The target was a polyketide cyclase/dehydrase from Actinomycetes.

Target sequence: MTLSATGAAHPDMVWQRYADVDRWATWSPQIKAVHSVGRRLGPGLSGTVQGLGGVRAAFVVEAVDHDRRTWTWRVRLGRIRIRLHHEVRPQGRGSTTSLKMHGPRLVLLAYAPLARLALHRLVQP

Starting nanobody, numbered sequentially rather than by an antibody scheme: QLQLVESGGGLVQAGGSMRLSCAASRNIADSIVGWHRQAPGKQRELVANIYGTSTFSADSVKGRFTISRDNTKNTVYLQMNSLKVEDTAVYYCAAVDEDDARFYWGQGTQVTVSS

Computed backbone of the complex, before any changes:
């Protein structure tokens, strides 16, 4: 499943929102806290995303490419496993960011509205 | 509660080898498990982790340190070769548990590399 959003934020701004773990809660509506040792996006970064109602998901970052502005991570909630690939591209004076998700179909469909909102927030100035 | 106990640290000469072990109190086959280290006056940093069949090693140790796992013993290893004085630190085992998605830490084991 692939989702995208286009907006006025500069590609460097969108990338910083991804790369700075302390910013994840500002654009992702389901994230309340992120527990990790490192606070900058990098391969091997691991931890826990805590959401509404105390729900916790484990994560590990697989790859980061600062030149292409792409990164890949895996997220697990109980037995549910999702792999996510993000990309940021210039679009006019702003950016397009995309999210490719692999996981159980019904879970992805249920998550898609929240993911679309997060992508929209990422590209706002 | 997941408990992690590190062992295998100690004093070693530069150029030498050492293997650290992290014994878990229960199954960790689907947990994210890794080694972190903290040198005096520095922040704790990721050294290596393992998740399923995927491994990662920090650039500062790549080619010298190898992380591995024995799921029958609930144990994760860090094989450290070609040790340098700058590898001197307290090494911590850490896991994000598969069941509750919480971070768990061991108490740490000292590794001292002498010239």

All structures and binding effects described here were predicted by computation, and none was measured experimentally.

The first mutant carried Phe103→Pro in the binder's CDR3, where the phenylalanine had rested against target His35 and Gly47. Predicted affinity was essentially unchanged, and the parent sequence was kept. Proline lay along target His35, Ser36 and Val37. Elsewhere, binder Glu98 gained a hydrogen bond to the backbone of target Gly78, while binder Asp30 lost its salt bridge with target Arg81, so gains and losses may have cancelled.

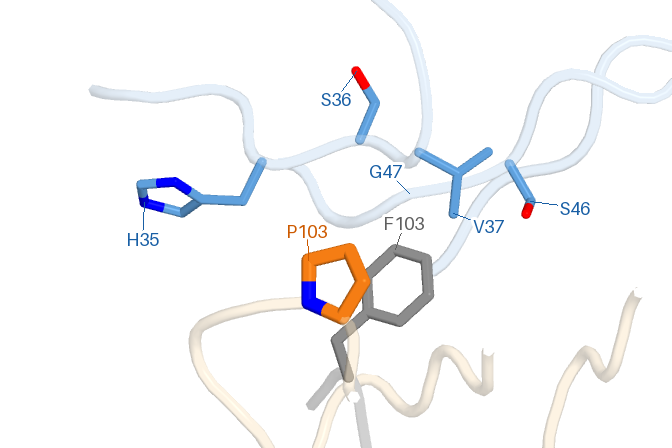
Phe103→Pro, with the old side chain in gray, the new one in orange, and target His35, Ser36, Val37, Ser46 and Gly47 in blue. Here and below, any dashes link polar atoms that lie close in one sampled model; the discussion ignores those that don't recur across predictions.

Asp100→Ile replaced a CDR3 residue that only grazed target Arg56. The swap was computed to be strongly unfavorable. No reliable binding pose emerged, a result that so marginal a contact did not explain.

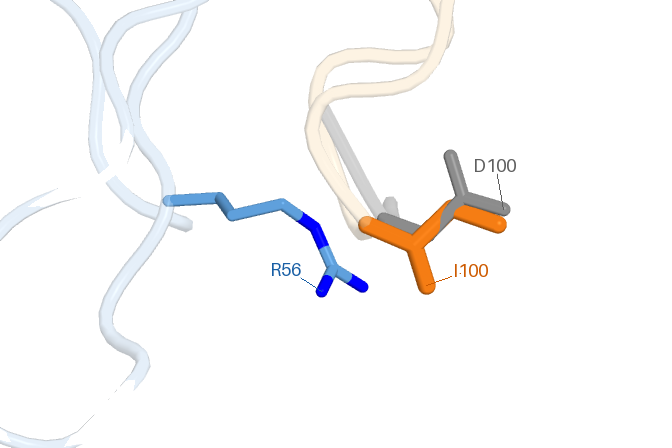
Asp100→Ile beside target Arg56.

In CDR2, Phe56→Tyr added a hydroxyl to a ring that lay against target Pro43 and Gly44. Predicted affinity fell sharply. The complex could not be modelled with confidence, possibly because this patch accommodated a plain hydrophobic ring better than one with a polar tip.

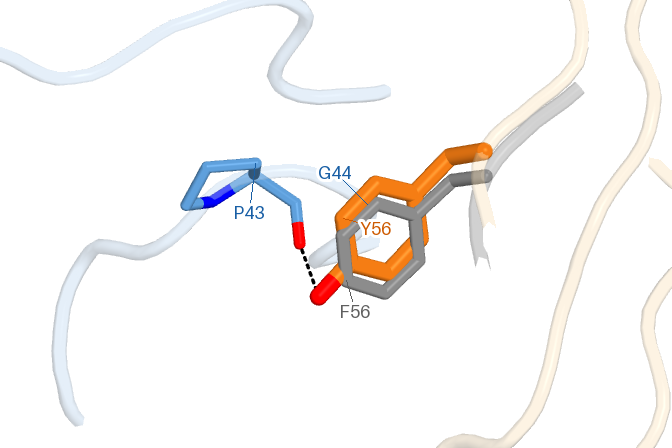
Phe56→Tyr with target Pro43 and Gly44.

Phe56→Ser exchanged the same ring, on target Pro43 and Gly44, for a small polar group. This mutant underperformed badly in silico. It had no dependable pose, and serine probably offered too little nonpolar surface to cover the proline and glycine.

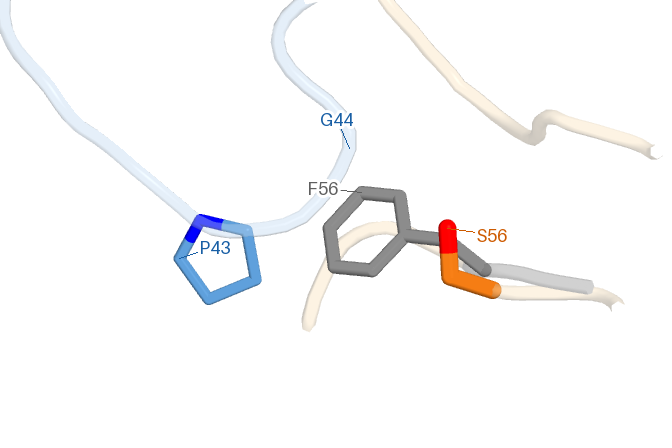
Phe56→Ser, laid onto the parent's pose, near target Pro43 and Gly44.

Arg102→Gln neutralized a CDR3 residue that touched target Arg56 despite their like charges. The predicted effect was strongly negative. The binder could no longer be placed reliably, suggesting that the arginine's packing or its influence on the loop outweighed any repulsion.

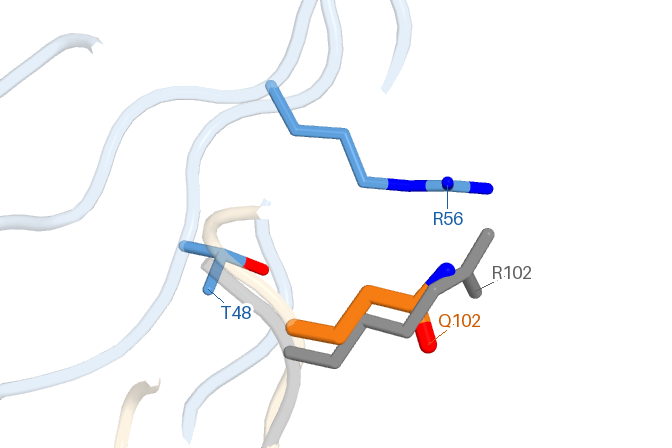
Arg102→Gln with target Thr48 and Arg56.

Phe56→Asn put an amide in place of the ring covering target Pro43 and Gly44. Predicted affinity fell steeply. The binding mode became uncertain, consistent with a polar side chain being a poor substitute for a flat hydrophobic face.

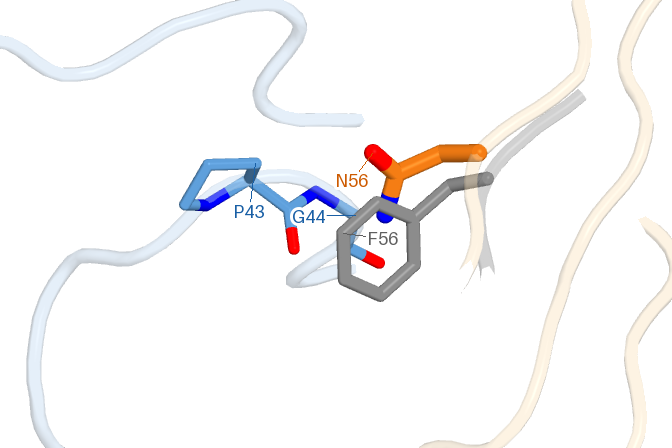
Phe56→Asn beside target Pro43 and Gly44.

Phe103→Tyr extended the CDR3 ring that contacted target His35 and Gly47. It was computed to be highly unfavorable. No convincing pose was found, perhaps because the site had little tolerance for extra length or polarity.

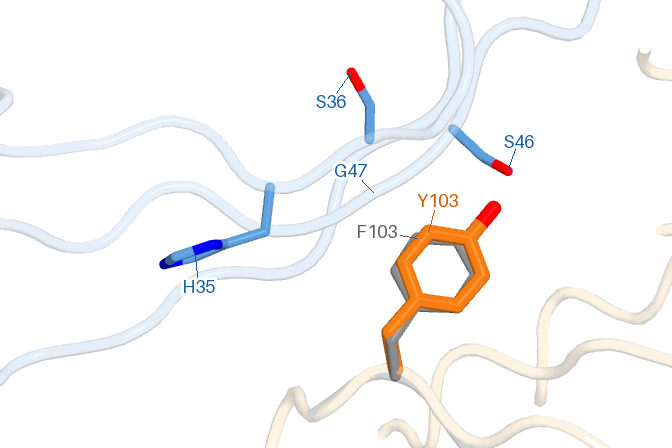
Phe103→Tyr among target His35, Ser36, Ser46 and Gly47.

Ser54→Lys lengthened a CDR2 residue that had scarcely reached target Arg74. Predicted affinity rose, and this mutant became the parent sequence. Lysine formed a salt bridge with target Glu62, although it also approached the positive charge of target Arg83, and binder Tyr51 lost contact with target Arg74. Reaching the acidic side chain probably outweighed these costs.

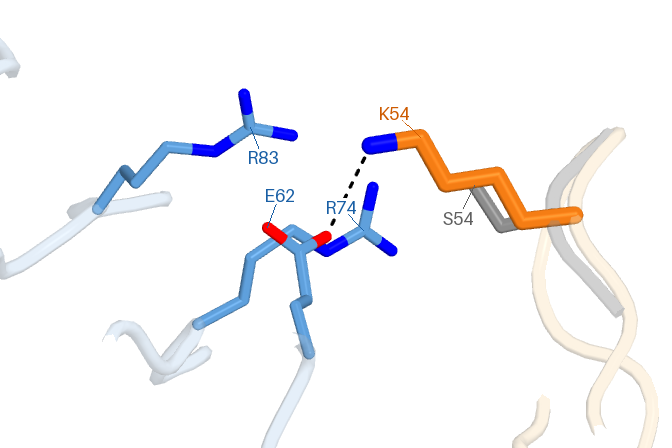
Ser54→Lys with target Glu62, Arg74 and Arg83.

Tyr51→Arg altered a CDR2 residue that leaned on target Val60. The mutant greatly underperformed the new parent in silico. Its placement was unresolved; a charged group presumably suited the valine less well than an aromatic ring did, particularly with target Arg74 nearby.

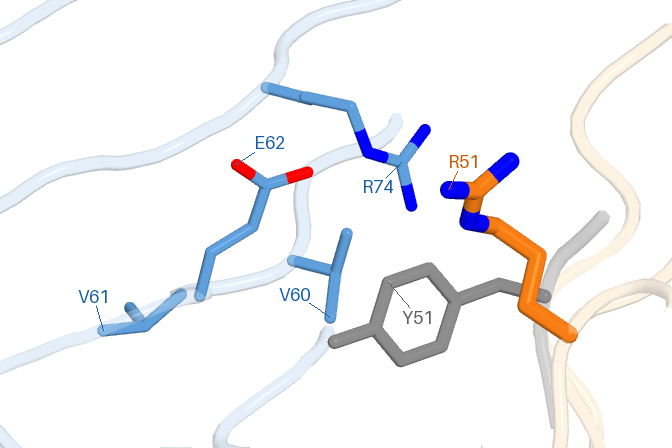
Tyr51→Arg near target Val60, Val61, Glu62 and Arg74.

Phe56→Thr introduced a short, branched side chain where the ring met target Pro43 and Gly44. The predicted effect was large and negative. Threonine still touched both residues, which implied that contact alone was insufficient and that the ring's breadth and nonpolar character mattered.

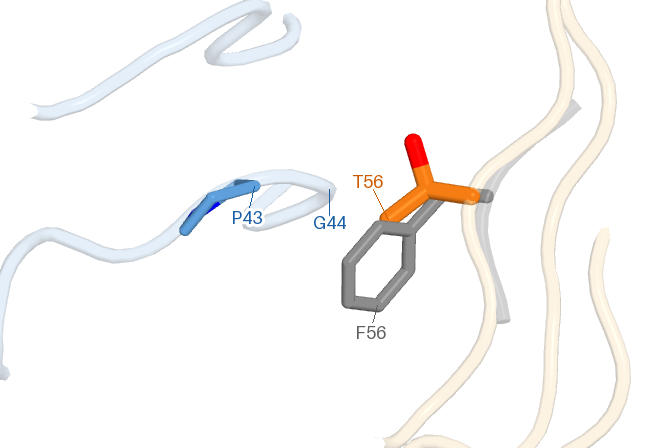
Phe56→Thr against target Pro43 and Gly44.

In CDR1, Ile32→Gln replaced a side chain nestled against target Ser46, Phe59 and Val60. Predicted affinity fell substantially. Glutamine kept the Val60 contact and hydrogen-bonded to the Phe59 backbone, but its other packing disappeared, and binder Ala101 lost contact with target Ala58. The hydrogen bond apparently did not repay the loss of hydrophobic fit.

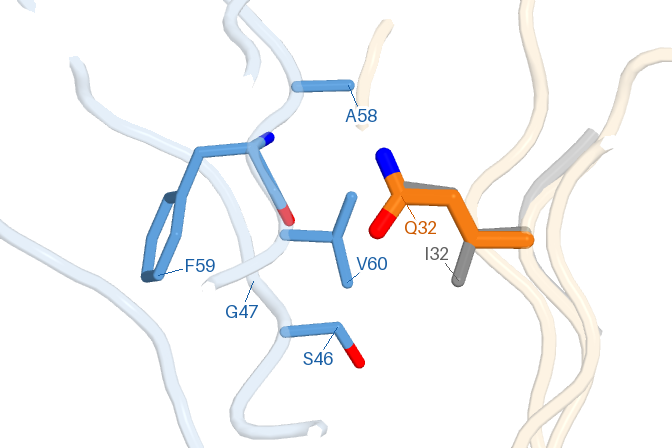
Ile32→Gln among target Ser46, Gly47, Ala58, Phe59 and Val60.

Phe103→Pro was then made in the parent sequence containing Lys54, where the phenylalanine touched target His35, Ser46 and Gly47. The swap was computed to be favorable and was carried forward. Proline again lay along target His35, Ser36 and Val37. Binder Val96 gained contact with target Ser46, and binder Glu98 with target Ala57 and Ala58. Binder Lys54 no longer sat near target Arg83, although binder Asp30 and Ile32 lost their respective contacts with target Arg81 and Val60. Proline may have settled CDR3 against the target strands, with a net benefit that depended on Lys54, the only difference from the earlier test.

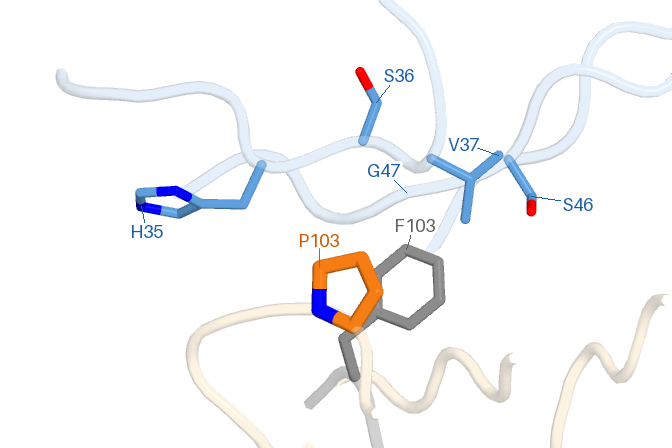
Phe103→Pro with target His35, Ser36, Val37, Ser46 and Gly47.

Asp30→Tyr changed a CDR1 residue whose backbone hydrogen-bonded to target Arg76. The predicted effect was severely negative. No trustworthy pose remained. The bulky ring may have disturbed that backbone geometry, or the acidic charge may have been useful beside an arginine-rich surface.

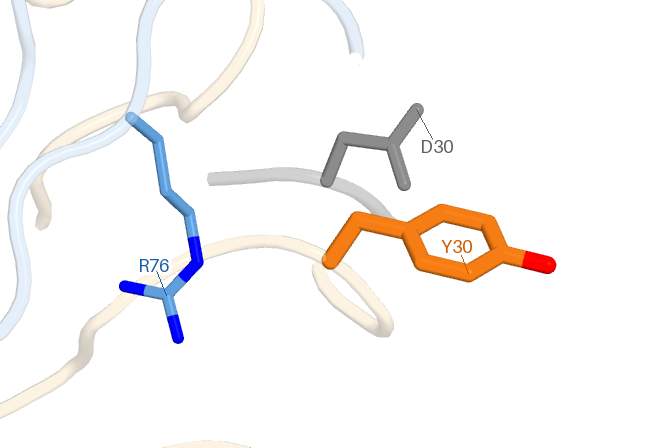
Asp30→Tyr beside target Arg76.

Asp100→Ile was repeated in the parent sequence carrying Lys54 and Pro103, where the aspartate merely brushed target Thr48 and Arg56. The mutant outperformed its parent in silico and replaced it. Isoleucine touched the same residues just as lightly, so the contacts explained neither the gain nor the reversal of the earlier result.

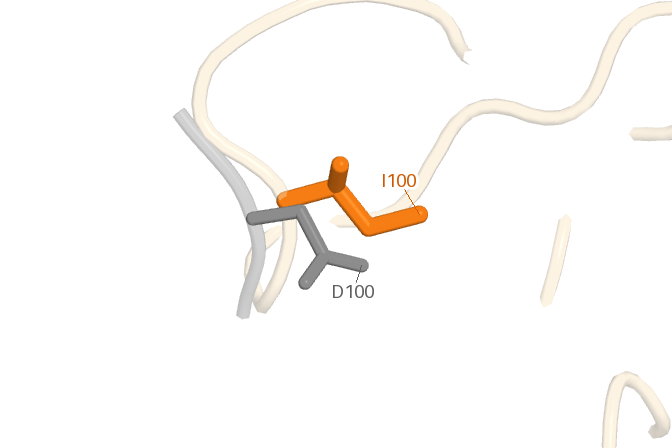
Asp100→Ile, with no target residue close enough to be drawn.

Phe56→Asp placed a negative charge at the position packed against target Pro43 and Gly44. It was computed to be very unfavorable. Aspartate made no persistent target contact, and hydrogen bonds were lost between the backbone of binder Glu98 and target Arg56, and between binder Arg102 and target His35. Removing the ring may thus have loosened the interface as far away as CDR3.

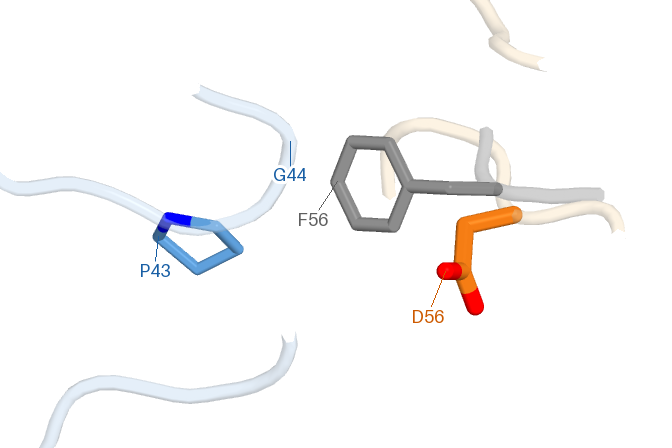
Phe56→Asp near target Pro43 and Gly44.

Asn49→Lys replaced a CDR2 amide that hydrogen-bonded to the backbone of target Gly44. Predicted affinity fell by a wide margin, and the parent sequence was retained. The mutant had no well-defined pose, probably because the longer, charged lysine could not reproduce that close interaction.

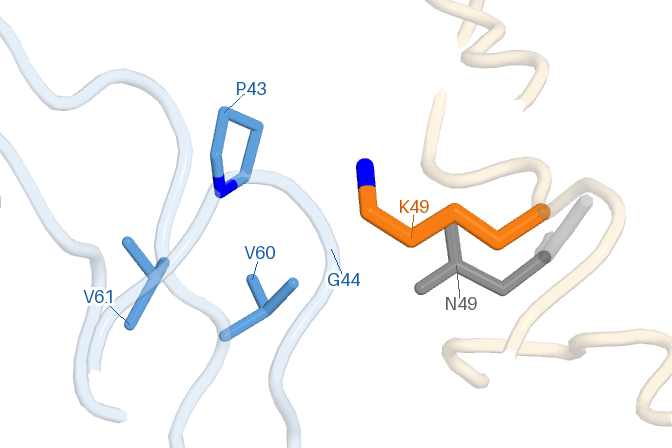
Asn49→Lys with target Pro43, Gly44, Val60 and Val61.

The best design in the series combined Ser54→Lys, Phe103→Pro and Asp100→Ile. It far outperformed the starting nanobody in silico, and its interface was modelled with confidence.

Final sequence: QLQLVESGGGLVQAGGSMRLSCAASRNIADSIVGWHRQAPGKQRELVANIYGTKTFSADSVKGRFTISRDNTKNTVYLQMNSLKVEDTAVYYCAAVDEDIARPYWGQGTQVTVSS

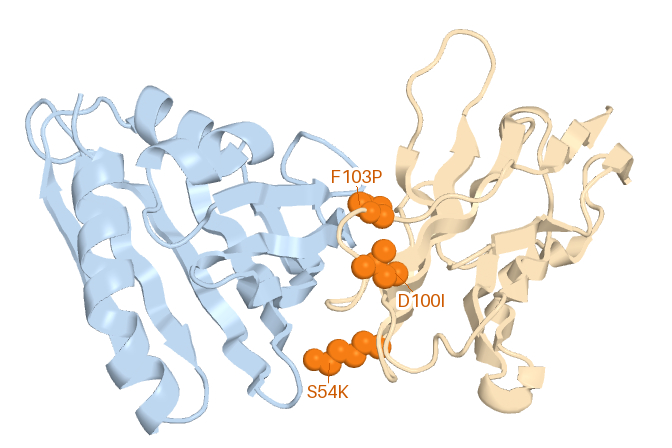
The whole final complex, with the target in pale blue, the binder in pale orange and the side chains that differ from the start as orange spheres.

Taken together, the predictions favored a binder that covered the target's strands and the Pro43–Gly44 patch with nonpolar side chains while hydrogen-bonding to exposed backbone. The clearest preference was for phenylalanine at binder position 56, where tyrosine, serine, asparagine, threonine and aspartate were all strongly disfavored. The models also preferred the short amide of binder Asn49 at target Gly44, aromatic Tyr51 on target Val60, and hydrophobic Ile32 against target Ser46. Binder His36 and Trp105 on target Val37, Leu46 on target Gly44, and Val96 on target Ser46 and Gly47 extended this packing. Binder Glu98 formed a salt bridge with target Arg76, and the backbone of binder Ala101 bonded to target Thr48, but these supporting positions were never varied.

Lysine was favored at binder position 54, although its salt bridge with target Glu62 was absent from the final model, where it lay near target Arg74. Proline at binder position 103 helped only once Lys54 was present, and isoleucine at 100 only in the parent carrying both, so neither preference was general. The predictions argued against tyrosine at binder positions 30 and 103, glutamine at 32, and long, positively charged side chains at 49 and 51. They also favored keeping binder Arg102, which began beside a like charge but hydrogen-bonded to target His35 in the final complex.